Fitting a Minibinder to a PPC Domain-Containing Protein

A surface that mixes charged and nonpolar groups poses a chemical problem: a binder must cover the nonpolar parts without stranding the charges away from water. The site on this PPC domain-containing protein from Thermotogae was such a surface, with glutamates, an arginine and a lysine set among proline, leucine and exposed backbone.

Target sequence: MIYREDERILFIRMDDGENFVENLEKVLREAGVTSGVIISGVGMLRDLEIGWFNVEKMVYEKEQISVPHELVSISGNISLLEGNPFPHMHVSHAGPSRALSGGHLFSGIVCNTVELFILKAPLLELKRVASKGFKALE

Starting minibinder, 66 residues: VPDKYLSPEVRALGAEAARELLRLNPDGKVSNLALYHQARDFLRRRGIRPTTAILMRAIRLFRASQ

All structures and binding outcomes described here were predictions, with no experimental measurements behind them. Each variant was made from the best design so far, called the reference, and compared with it.

The V1A change shortened the binder's first residue, a loop valine that rested against target Gly32 and Pro85. Predicted affinity for the variant went down, and the valine was kept. Alanine only grazed target Arg29, Gly32 and Thr34, and binder Thr52 lost a hydrogen bond to target Glu5. A lone methyl group was probably too small to fill the space that valine had occupied.

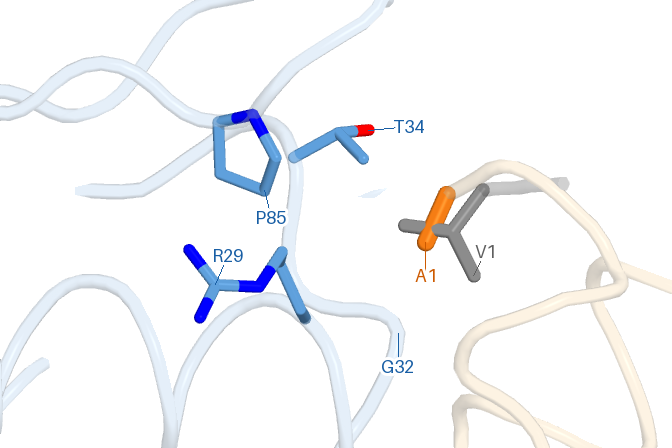
V1A is shown beside target Arg29, Gly32, Thr34 and Pro85, with the old side chain in gray, the new one in orange and target residues in blue. Each close-up shows one of several predicted models, with close polar atoms joined by dashes; the discussion ignores those that don't recur across predictions.

P2D replaced the neighboring loop proline, which made slight contact with target Gly83. The model suggested that affinity was higher than before, and this variant became the reference. Aspartate touched Gly83 just as lightly, but binder Val1 gained packing against target Arg29. Removing the rigid proline may have let the end of the chain settle more closely, although the contacts of Asp2 itself did not explain the gain.

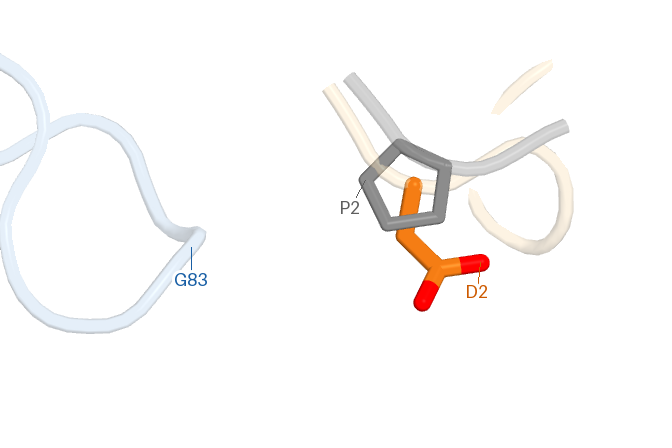
P2D is shown beside target Gly83.

V1N put a polar amide in place of binder Val1, which now lay against target Arg29, Gly32, Thr34 and Pro85. Once the change was made, the binder was expected to grip the target far more loosely than the reference did. Asparagine made no lasting contact with the target. Together with the alanine result, this suggested that the position needed both bulk and nonpolar character, and valine stayed.

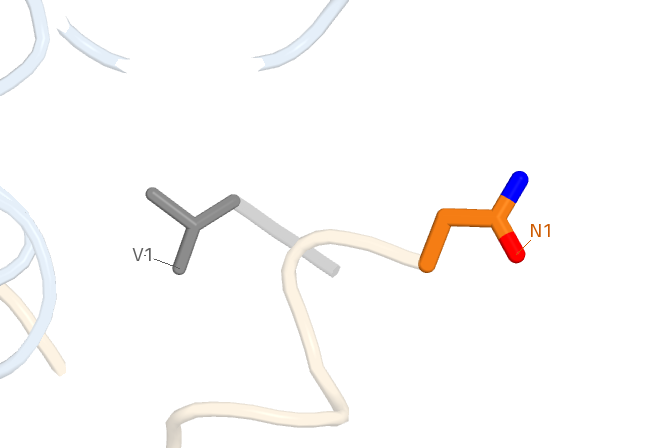
V1N is shown with the old binder laid onto the new pose and no target residue close enough to draw.

In the binder's second helix, N32D changed an asparagine that formed a hydrogen bond with target Glu125. Predicted affinity fell, and the change was dropped. Aspartate is nearly the same shape as asparagine, but it placed a negative charge close to that of Glu125, making repulsion the likely cause. A hydrogen bond from binder Tyr5 to target Asn84 was also lost.

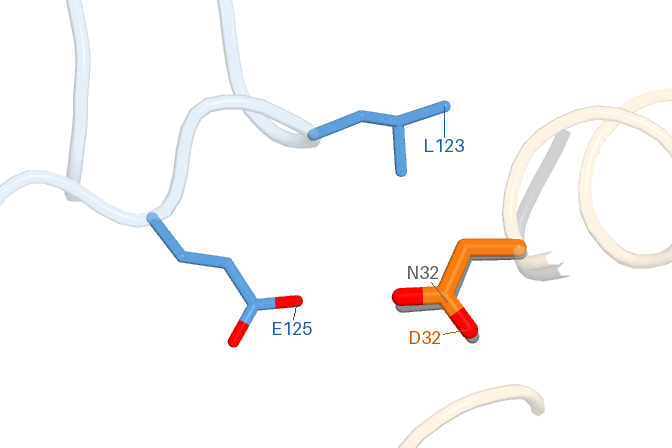
N32D is shown with target Leu123 and Glu125.

Y5D replaced the binder's loop tyrosine that leaned on target Arg29 and hydrogen-bonded to Asn84. The model put affinity far lower than before, so tyrosine was retained. The variant could not be placed reliably on the target, leaving its contacts unknown. Aspartate can pair with arginine in principle, but it probably lacked the reach and broad surface of the aromatic ring.

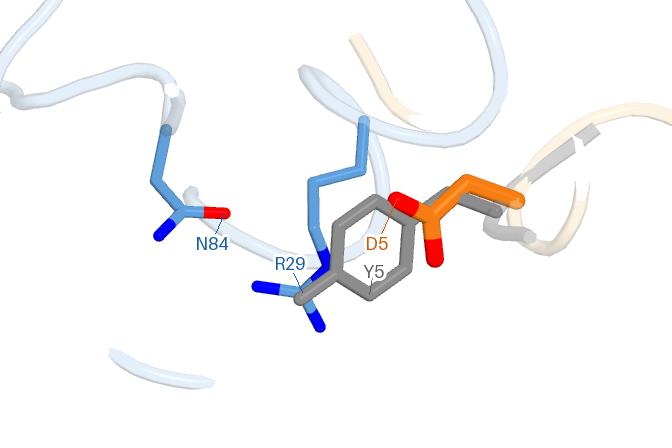
Y5D is shown with target Arg29 and Asn84.

L6Y enlarged the next loop residue, a leucine that brushed target Arg29 and Glu30. With this change, the binder was predicted to hold the target more loosely than the reference, which stood. The tyrosine packed against target Gly32, but binder Tyr5 lost its hydrogen bond to Asn84, and binder Thr52 lost its hydrogen bonding to Glu5. Making room for the ring may have shifted the binder at the expense of existing contacts.

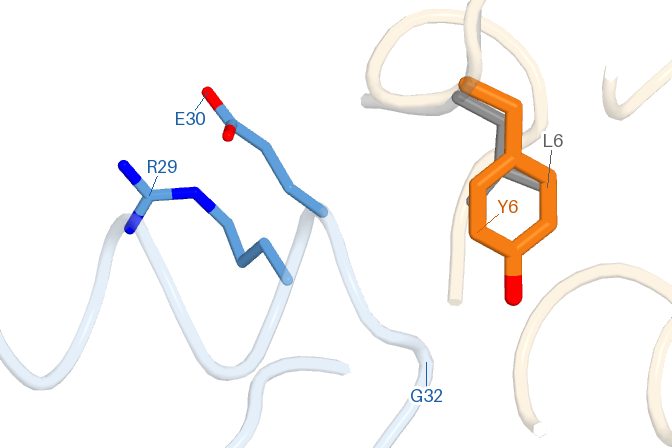
L6Y is shown with target Arg29, Glu30 and Gly32.

In the binder's third helix, L55R replaced a leucine that had no consistent contact with the target. Predicted affinity rose, and the change joined P2D in the reference. Arg55 formed a salt bridge with target Glu7, while binder Arg44 gave up its own bridge to that residue and binder Tyr36 gained packing on target Pro122. Position 55 may have offered a better approach to the glutamate, allowing closer packing nearby.

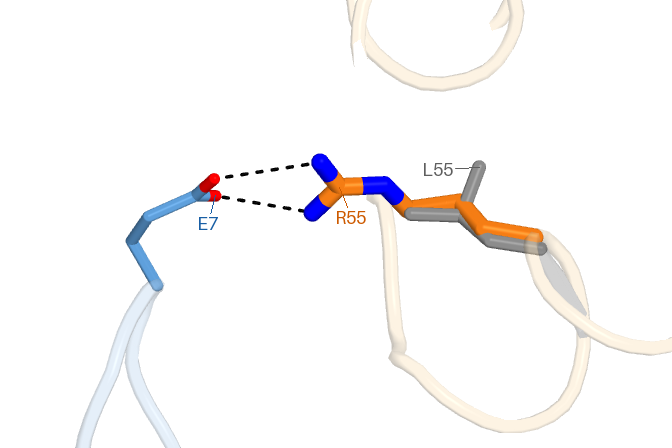
L55R is shown with target Glu7.

T52F changed a threonine in the same helix that hydrogen-bonded to target Glu5 and Lys120, made a backbone hydrogen bond with Glu5, and sat against Pro122. The model suggested that affinity was much lower than before, and the threonine stayed. No trustworthy bound arrangement emerged. Phenylalanine has no hydroxyl and is much larger, so it probably both removed polar bonds and crowded a close-fitting site.

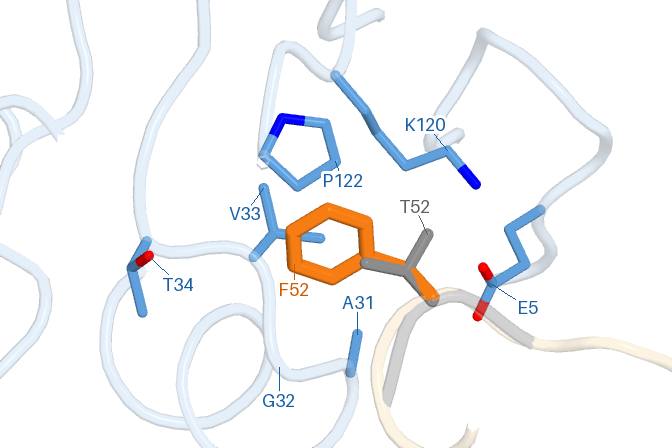
The T52F variant is laid onto the earlier design's pose, with target Glu5, Ala31, Gly32, Val33, Thr34, Lys120 and Pro122.

N32G removed the side chain of binder Asn32, the hydrogen-bond partner of target Glu125. The resulting binder was expected to grip about as tightly as the reference, and it was not adopted. Glycine only skimmed target Leu123, while binder Arg63 gained a salt bridge with Glu125. Either the asparagine's hydrogen bond was worth little, or the new bridge made up for it.

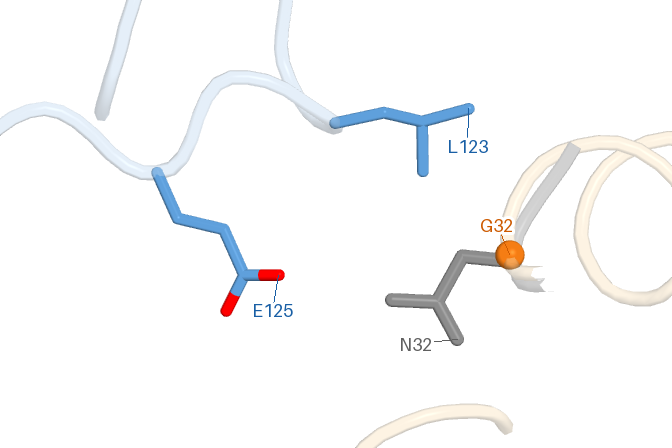
N32G is shown with target Leu123 and Glu125.

R40M took the charge from an arginine in the binder's second helix that formed a salt bridge with target Glu7. Predicted affinity stayed about the same, and the reference kept its arginine. Methionine made only glancing contact with Glu7. With binder Arg55 already paired to that glutamate, the bridge from Arg40 was probably dispensable.

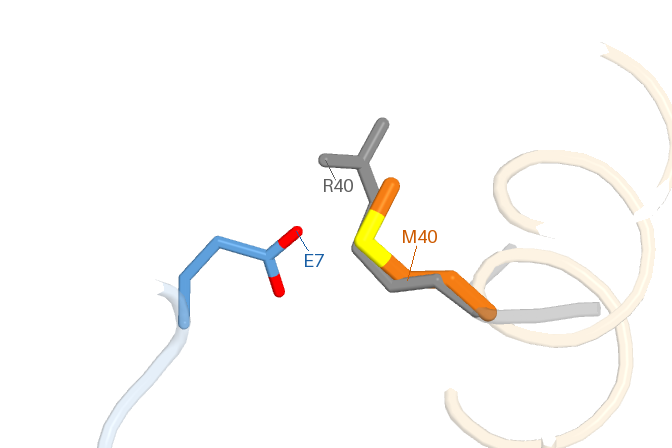
R40M is shown with target Glu7.

N32L exchanged binder Asn32, still hydrogen-bonded to target Glu125, for a nonpolar residue of similar size. The model indicated higher affinity than before, and the change was carried forward with P2D and L55R. Leucine packed against target Leu123 and Glu125, and binder Arg63 again bridged to Glu125. Binder Thr52 lost a hydrogen bond to Glu5, and binder Met56 lost contact with Leu123. Because the Arg63 bridge had also appeared with glycine, without a net benefit, the leucine's packing was the likelier source of the gain.

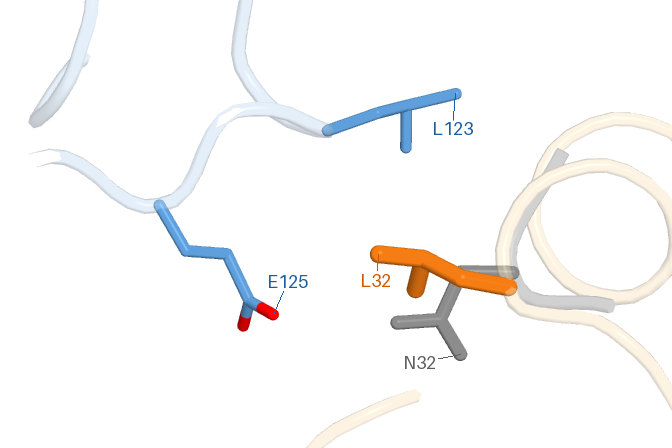
N32L is shown with target Leu123 and Glu125.

L21V shortened a leucine in the binder's first helix that made no regular contact with the target. After this change, the computed grip was about as tight as that of the reference, which was retained. Valine did not engage the target either, so the difference in size probably went unfelt at the interface.

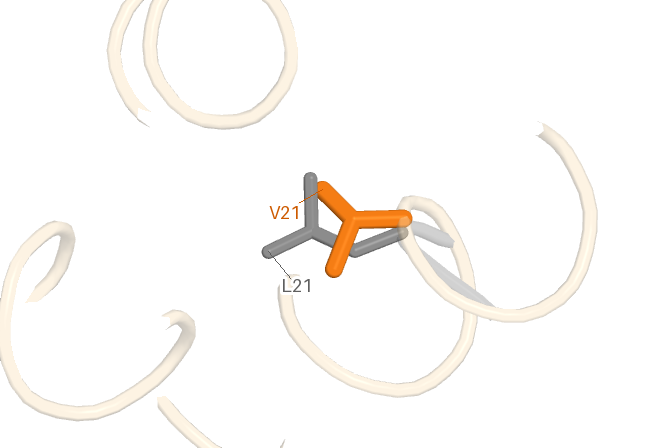
L21V is shown with no target residue near enough to draw.

L22R placed a positive charge at the adjacent position, where leucine also lacked a steady target partner. Predicted affinity was essentially unchanged, and leucine stayed. This arginine found no lasting contact, suggesting that added positive charge helped only where it could reach an acidic group, as at binder position 55.

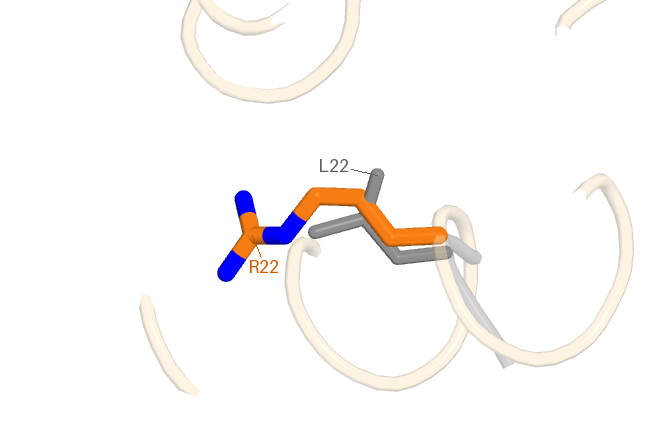
L22R is shown with no target residue in drawing range.

E16A removed a negative charge from the first helix, at a glutamate with no stable target contact. The model left affinity about where it had been, and the change was set aside. Alanine likewise stayed out of the interface, and as a good helix former it was probably easy to accommodate.

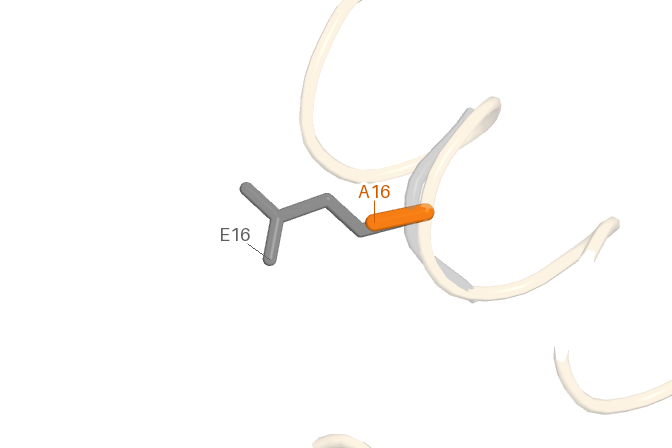
E16A is shown with no target residue close enough to include.

E9R reversed the charge of another glutamate in that helix, again one without a regular target partner. The binder was then expected to hold on about as tightly as the reference, which remained in place. Arginine formed no persistent contact, apparently lying too far from the target's glutamates to matter.

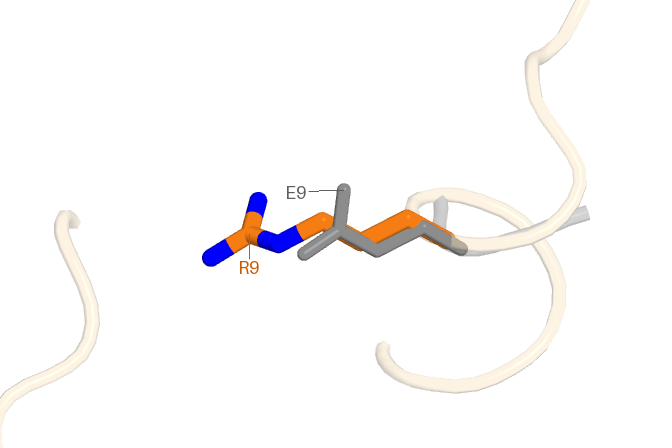
E9R is shown with no target residue near enough to appear.

Y36E replaced a tyrosine in the binder's second helix that lay across target Pro122 and Leu123. Predicted affinity dropped sharply, and tyrosine was kept. Glutamate still packed on Leu123 but no longer on Pro122. Binder Leu33 lost its packing on Leu123, while target Glu5 lost its packing with binder Thr51 and its backbone hydrogen bond with Thr52. Binder Arg40 gained packing and a salt bridge with target Glu7, which did not compensate. A charge in place of the ring probably suited this nonpolar patch poorly and unsettled the surrounding contacts.

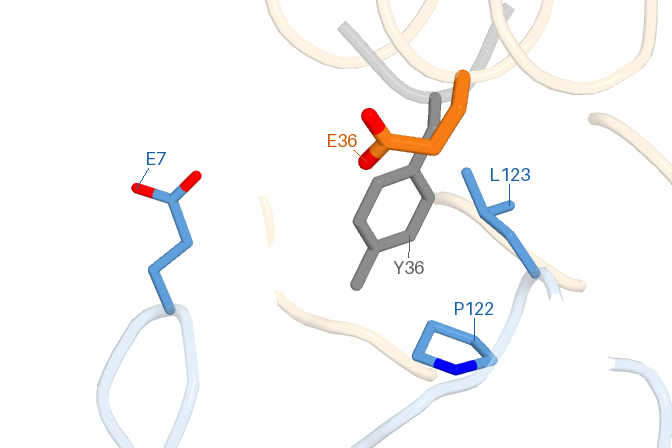
Y36E is shown with target Glu7, Pro122 and Leu123.

The best design overall was P2D+N32L+L55R. It was predicted to bind far better than the starting design, and its interface was modelled with confidence.

Final sequence: VDDKYLSPEVRALGAEAARELLRLNPDGKVSLLALYHQARDFLRRRGIRPTTAIRMRAIRLFRASQ

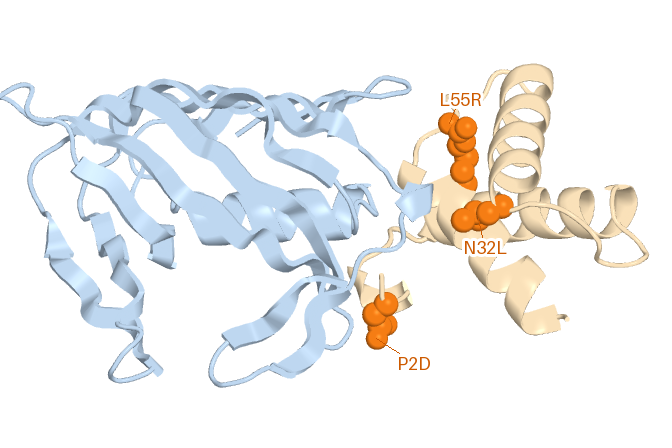
The whole final complex is shown with the target in pale blue, the binder in pale orange and the side chains changed by P2D+N32L+L55R as orange spheres.

The predictions favored a binder that covered target Pro122 and Leu123 with nonpolar and aromatic side chains, supplied by Leu32, Leu33, Tyr36 and Met56. They favored a small, hydroxyl-bearing threonine at binder position 52, bonded to target Glu5 and Lys120, beside Ala53 and its backbone bond to target Ala31. In the binder's opening loop, they preferred branched, nonpolar Val1 and aromatic Tyr5 against target Arg29, with aspartate rather than proline at position 2. Arginine fitted where it could meet a target glutamate, as binder Arg55 did with Glu7 and Arg63 with Glu125, whereas the changes tried in the first helix made little difference. The predictions disfavored acidic residues at binder positions 5, 32 and 36, a smaller or polar residue at position 1, and bulky rings at positions 6 and 52.